The target is a bacterial enzyme of the catechol 2,3-dioxygenase-like lactoylglutathione lyase family.

Target sequence: MKKITFLLLSLAFTGCIWAQDNNTFALKMDHIALSVKDVNNSVAFYTTVLKLQEITNKTKKEGIRWISLGDGKEMHLISTMKEPVITNRAVHFAFMSANFDALVKALEAQNIMYWDWAGTKHNISVRADGVKQIYIQDPDGYWIEINSVK

Starting minibinder, 73 residues: MFPNLFARLNAAVSKSSDPKESLKLLDKYYEILKEEIKSAGYSKKDTAKALEDLEDSYNQLKVNIKIWIKAEQ

The two are predicted to dock like this:
Amino acid sequence: MKKITFLLLSLAFTGCIWAQDNNTFALKMDHIALSVKDVNNSVAFYTTVLKLQEITNKTKKEGIRWISLGDGKEMHLISTMKEPVITNRAVHFAFMSANFDALVKALEAQNIMYWDWAGTKHNISVRADGVKQIYIQDPDGYWIEINSVK
Amino acid sequence: MFPNLFARLNAAVSKSSDPKESLKLLDKYYEILKEEIKSAGYSKKDTAKALEDLEDSYNQLKVNIKIWIKAEQ
Repeated sequence: MKKITFLLLSLAFTGCIWAQDNNTFALKMDHIALSVKDVNNSVAFYTTVLKLQEITNKTKKEGIRWISLGDGKEMHLISTMKEPVITNRAVHFAFMSANFDALVKALEAQNIMYWDWAGTKHNISVRADGVKQIYIQDPDGYWIEINSVK
Repeated sequence: MFPNLFARLNAAVSKSSDPKESLKLLDKYYEILKEEIKSAGYSKKDTAKALEDLEDSYNQLKVNIKIWIKAEQ
């Protein structure tokens, strides 16, 4: 009887210890926004090249179009660009693709350039953990990583 | 060398919201920037690299504009 009582108490206490929250402010990624020159050109790229889905712009403001990034996450394309974007590959956002090799072949079939991290054309970077990576540019020159993370 | 050739070409073609006109502007400004690079006084090697980078930017923008035209049909 004493051994059974201590075991039940130990299991209950252990369960409480395992319930730790490591996200104090409960932050989650919600959306990204890009200032673009022409939303129609940007939407054409993201929907036809990357096969992303356009969604309803809930603000209803003209010159703004929204793309779904999956899981309720959004890309907001906003026609407010006045000057060209000047960045490098270190300033980018990234997509994972379970169909990475097929995506690369589709870029090649459309004559869309891609680079590795070092800036070598038509080359694929491989991380130490085996993840494949390429970099492309959207119509405004925003850098996009596409990787094989599963 | 020539900074941001993609951005310079894109700025020129972005003066129009008509993708067919943007394609014509792209061809025009490609030739202008090509002549600028050839006359800039850089080494033969640096000139060749800049011309390659310009052609890459031209081809990328051309593909994007053609995709845009097709998406509006």

All structures and changes in binding described here were predicted, and none was measured.

## Tryptophan 68 to asparagine

The starting design served as the first template, and changing its tryptophan 68 to asparagine sent computed binding sharply down. Trp68, in the binder's third helix, had rested against the target's Asp38, Asn40, Asn41 and Ala44. The mutant could not be placed reliably on the target, probably because a small amide cannot cover the surface that a broad indole ring does.

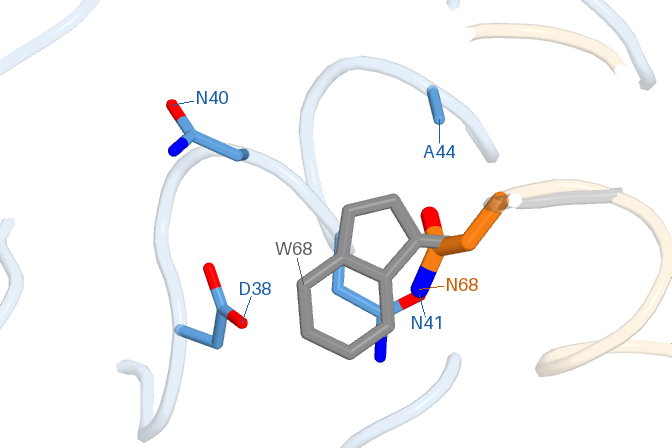
Tryptophan 68 to asparagine, with the old side chain in gray, the new one in orange, and target residues Asp38, Asn40, Asn41 and Ala44 in blue. Each close-up shows one of several predicted models, with close polar atoms joined by dashes; the discussion ignores those that don't recur across predictions.

## Glutamate 52 to tryptophan

Mutating glutamate 52 to tryptophan was strongly disfavored by the calculation. In the template, this third-helix residue formed a salt bridge with the target's Lys121. The mutant had no dependable binding geometry, so the cause was uncertain, but a bulky ring may have been hard to accommodate at this polar site.

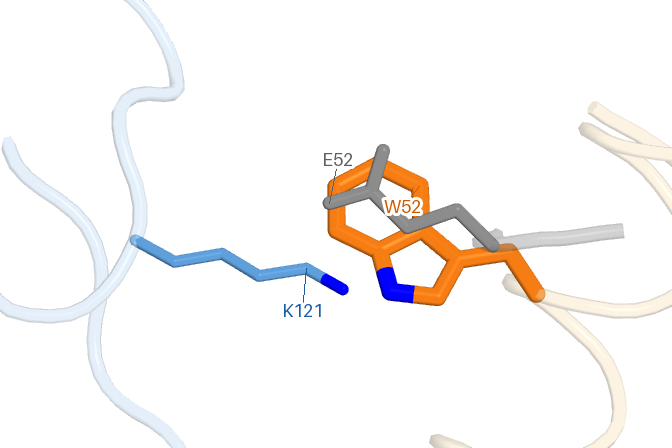
Glutamate 52 to tryptophan, beside target Lys121.

## Valine 63 to leucine

The predicted effect of valine 63 to leucine was negative. Val63 had sat against the target's Asn111 from the third helix, while the mutant's contacts remained unresolved. Both side chains are hydrophobic, which suggests that leucine's extra length or different branching was the problem.

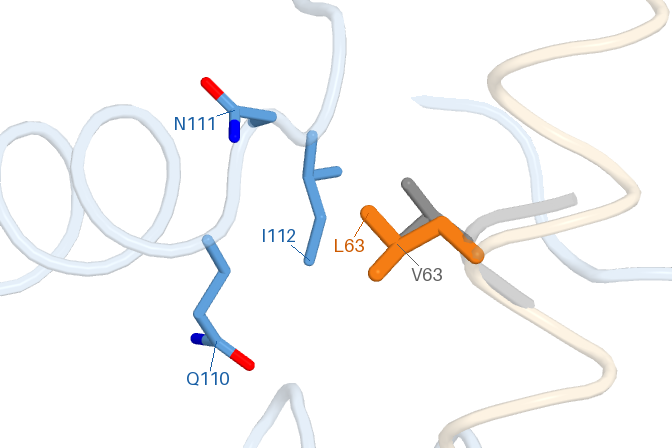
Valine 63 to leucine, with target Gln110, Asn111 and Ile112.

## Aspartate 18 to proline

Changing aspartate 18 to proline was predicted to be harmless, though no help. Neither residue made a lasting contact with the target from this binder loop. Nearby, the binder's Ser14 lost its contact with the target's Lys37, apparently at little cost. The mutation was not kept.

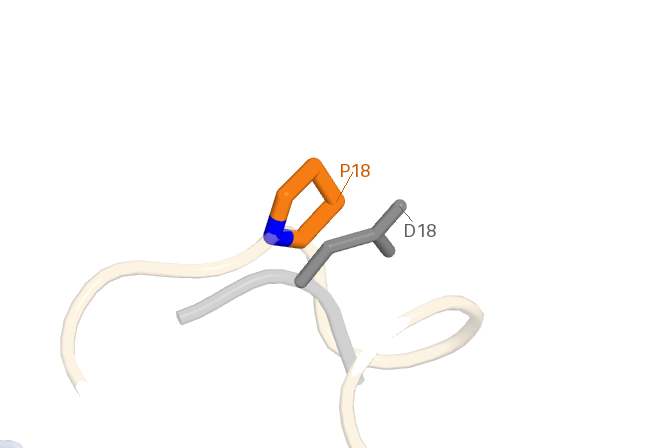
Aspartate 18 to proline, with no target residue near enough to show.

## Tryptophan 68 to glutamine

The tryptophan 68 to glutamine mutant was expected to be a much weaker binder. No trustworthy arrangement emerged once the ring lying against the target's Asp38, Asn40, Asn41 and Ala44 was gone. Glutamine reaches farther than asparagine yet also fared badly, so this patch seemed to need a large, flat side chain despite being mostly polar.

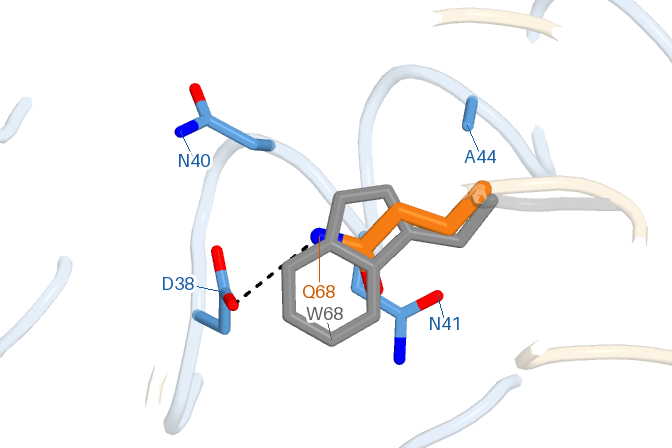
Tryptophan 68 to glutamine, with target Asp38, Asn40, Asn41 and Ala44.

## Asparagine 64 to aspartate

Computed binding fell steeply with asparagine 64 to aspartate. Asn64, in the third helix, had only grazed the target's Asn41, Phe45, Asp138 and Pro139, and the mutant's placement was uncertain. Aspartate is almost the same shape, making charge the likely cause: it would put a carboxylate near the target's acidic Asp138 and nonpolar Phe45.

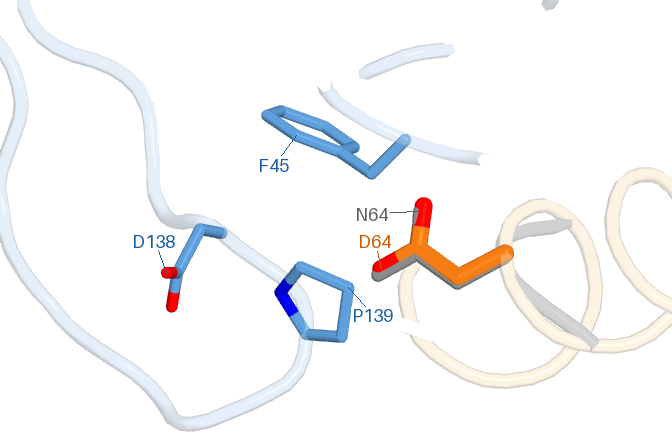
Asparagine 64 to aspartate, overlaid on the template's pose, with target Phe45, Asp138 and Pro139.

## Phenylalanine 6 to leucine

In the binder's first helix, phenylalanine 6 to leucine was predicted to be harmful. Phe6 had lain across the target's Pro139, Asp140 and Gly141, but the leucine version gave no convincing complex. A flat ring can settle closely against proline and glycine, and a branched side chain presumably fitted less well.

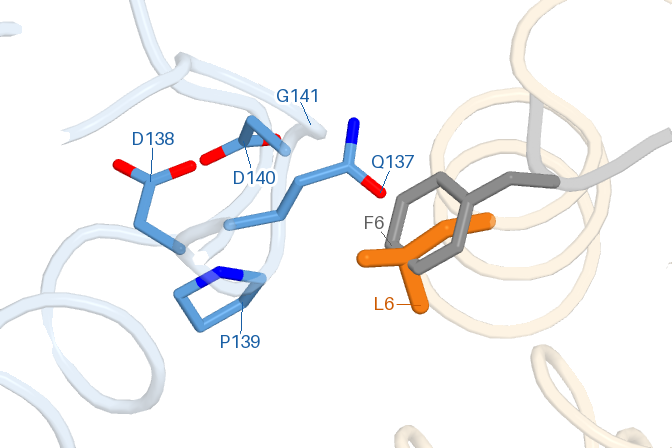
Phenylalanine 6 to leucine, beside the target stretch from Gln137 to Gly141.

## Phenylalanine 6 to lysine

The calculation disfavored phenylalanine 6 to lysine. Although lysine might in principle pair with the target's Asp140, there was no reliable structure to support that. A flexible, charged chain seemed a poor substitute for the ring's packing along the target's Pro139 to Gly141.

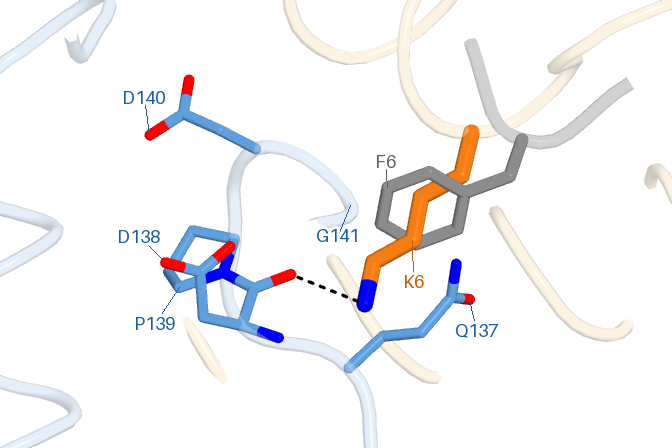
Phenylalanine 6 to lysine, with target residues Gln137 through Gly141.

## Glutamate 72 to arginine

With glutamate 72 to arginine, computed binding went down. Glu72, near the end of the third helix, had only brushed the target's Asn40, and the mutant could not be positioned with confidence. So slight a contact did not explain the drop.

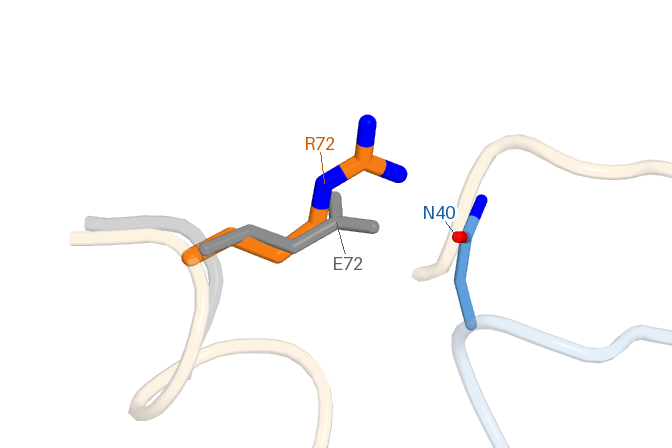
Glutamate 72 to arginine, near target Asn40.

## Asparagine 64 to phenylalanine

The asparagine 64 to phenylalanine mutant was expected to be a much stronger binder. Where asparagine had hardly reached the surface, Phe64 nestled against the target's Phe45, Ile112, Asp138 and Pro139. The binder's Ile67 also gained a contact with the target's Thr48.

The ring probably filled a largely hydrophobic hollow, an interpretation that would also account for aspartate's poor showing here. This mutant became the template.

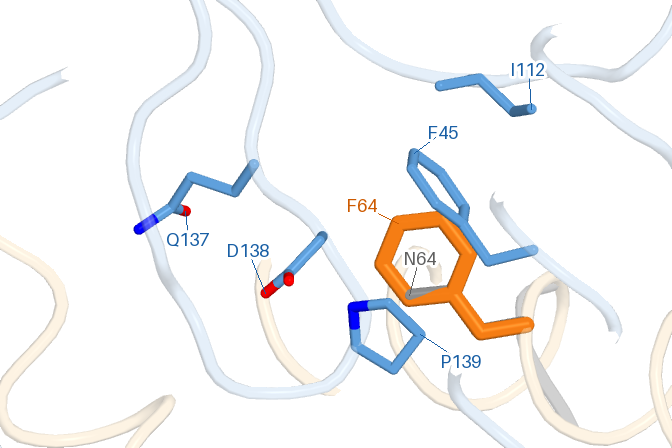
Asparagine 64 to phenylalanine, among target Phe45, Ile112, Gln137, Asp138 and Pro139.

## Alanine 7 to methionine

Alanine 7 to methionine had a negative predicted effect. Ala7, in the first helix, had lightly touched the target's Ile86, whereas methionine leaned on the target's Pro84. The contacts did not explain the decline, a reminder that added packing need not improve a design.

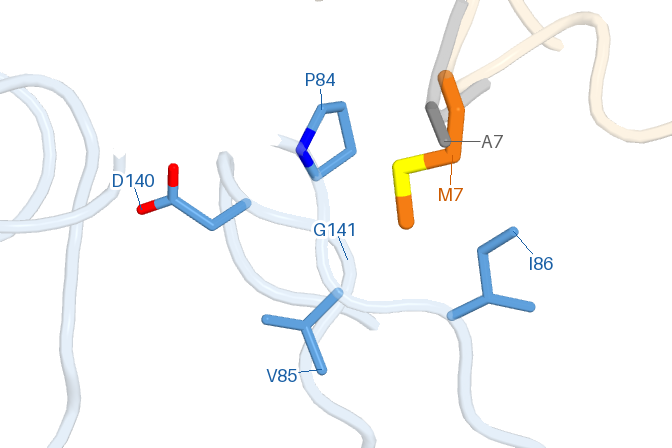
Alanine 7 to methionine, with target Pro84, Val85, Ile86, Asp140 and Gly141.

## Valine 13 to arginine

Mutating valine 13 to arginine was strongly favored by the calculation. Val13 had made no consistent contact from the first helix, but the longer, positively charged arginine formed a salt bridge with the target's Asp38. That pairing apparently outweighed the loss of the contact between the binder's Ile67 and the target's Thr48. Arg13 joined Phe64 in the template.

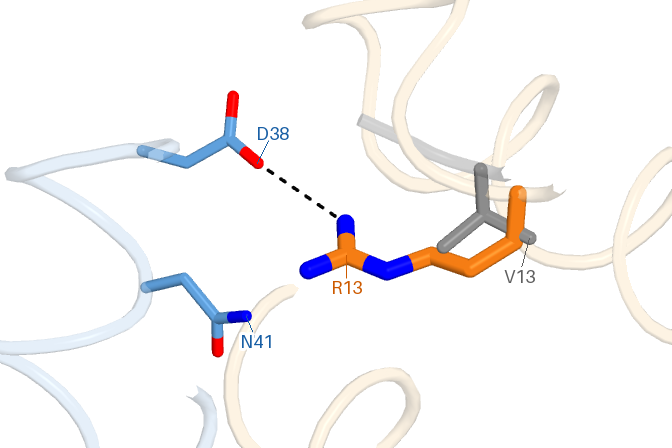
Valine 13 to arginine, with target Asp38 and Asn41.

## Glutamate 52 to glutamine

Glutamate 52 to glutamine left computed binding about where it was. The salt bridge to the target's Lys121 disappeared, and glutamine formed nothing lasting in its place. The bridge thus seemed dispensable in this template, suggesting that tryptophan's earlier penalty owed more to bulk or hydrophobicity than to lost charge. Glu52 was retained.

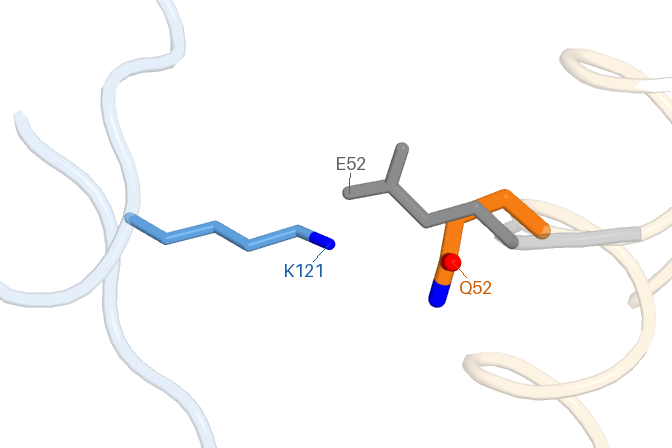
Glutamate 52 to glutamine, beside target Lys121.

## Glutamate 72 to aspartate

The predicted effect of glutamate 72 to aspartate was neutral. In the current template, Glu72 made a hydrogen bond to the target's Asn40, which the shorter aspartate did not maintain. That bond appeared to matter little, so arginine's earlier cost may have come from its size or positive charge. The template stayed unchanged.

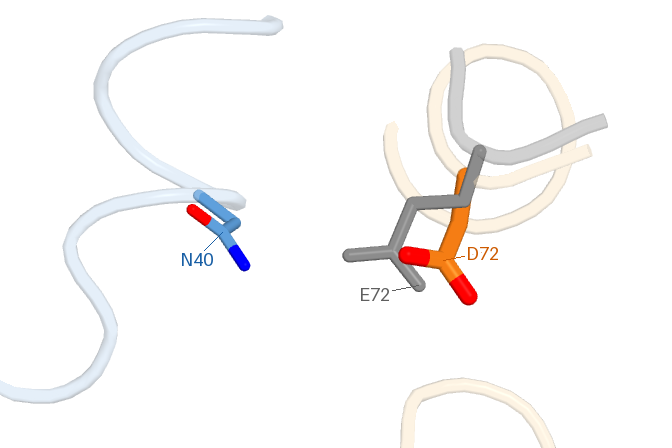
Glutamate 72 to aspartate, near target Asn40.

## Aspartate 56 to lysine

Changing aspartate 56 to lysine was predicted to be harmful. Asp56, in the third helix, had formed a salt bridge with the target's Lys121. The new lysine still touched that residue but brought two positive charges together, and the binder's Glu52 lost its own bridge to it. Repulsion and the lost pairings plausibly both contributed.

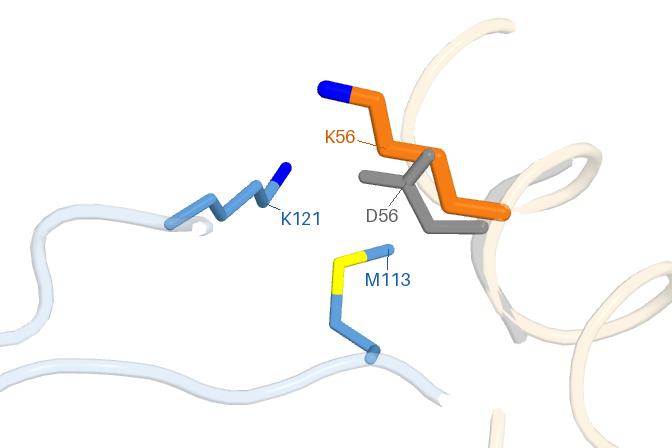
Aspartate 56 to lysine, with target Met113 and Lys121.

## Phenylalanine 6 to valine

The phenylalanine 6 to valine mutant was expected to be a weaker binder. Phe6 had rested on the target's Gly141, while valine held no stable contact, and the salt bridge from the binder's Arg13 to the target's Asp38 also vanished. The binder's Phe64 and Trp68 picked up contacts with the target's Ile112 and Ala44, respectively, but these apparently did not compensate. As with leucine and lysine, the result pointed to a need for the ring.

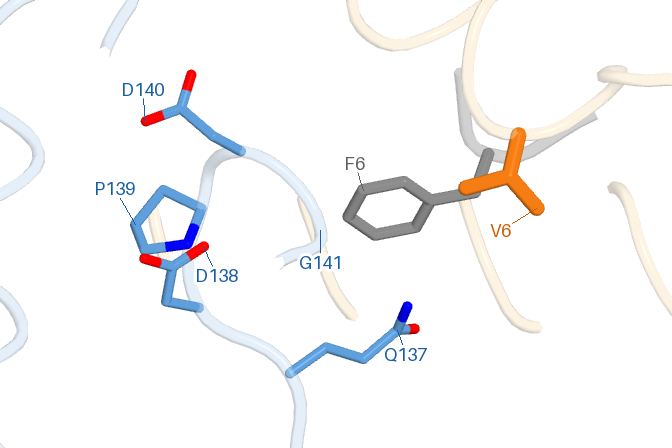
Phenylalanine 6 to valine, alongside target Gln137 through Gly141.

## Asparagine 4 to histidine

Computed binding hardly moved with asparagine 4 to histidine. From a loop near the binder's N-terminus, both side chains lay against the target's Ile86, so they seemed to do the same job. The template kept Asn4.

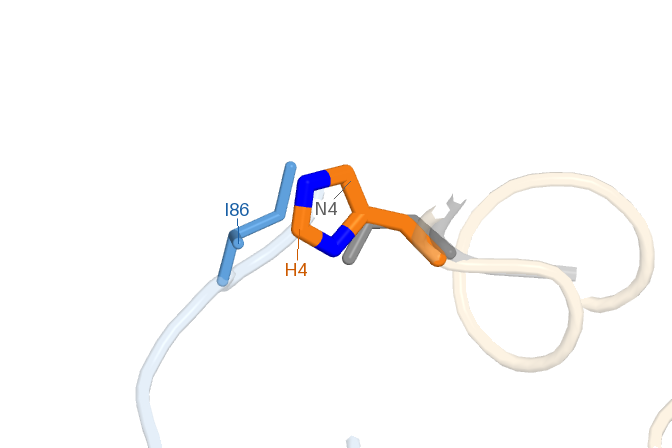
Asparagine 4 to histidine, next to target Ile86.

## Alanine 11 to valine

Alanine 11 to valine was neither favored nor disfavored by the calculation. Valine turned a glancing contact between the first helix and the target's Pro84 into closer packing, and the binder's Phe6 regained its contact with the target's Pro139. These additions brought no clear predicted benefit, and the mutation was not adopted.

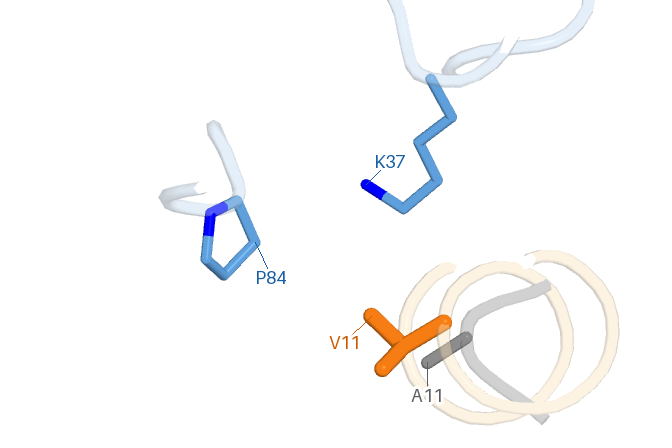
Alanine 11 to valine, with target Lys37 and Pro84.

## What the predictions favored

The best design carried asparagine 64 to phenylalanine and valine 13 to arginine. It was expected to be a much stronger binder than the starting design, and its interface was modelled with confidence.

Final sequence: MFPNLFARLNAARSKSSDPKESLKLLDKYYEILKEEIKSAGYSKKDTAKALEDLEDSYNQLKVFIKIWIKAEQ

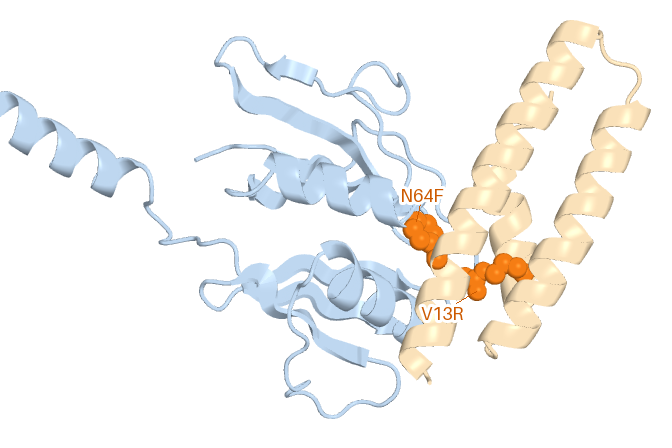
The whole final complex, with the target in pale blue, the binder in pale orange, and the mutated Arg13 and Phe64 as orange spheres.

Against this target, the predictions favored an interface built on aromatic side chains. The binder's Phe64 covered the target's Phe45 and Pro139, its Trp68 spread over Asp38, Asn40 and Asn41, and its Phe6 lay against Gly141. Complementary charges supported these rings, with arginine at binder position 13 reaching the target's Asp38 and aspartate at 56 facing Lys121. At binder position 63, compact valine was preferred to leucine against the target's Asn111.

Modest substitutions were tolerated at binder positions 4, 11, 52 and 72, as was proline at 18. The predictions argued against removing the rings at 6 or 68, putting a negative charge at 64 or a positive one at 56, and introducing large residues such as methionine at 7, tryptophan at 52 or arginine at 72.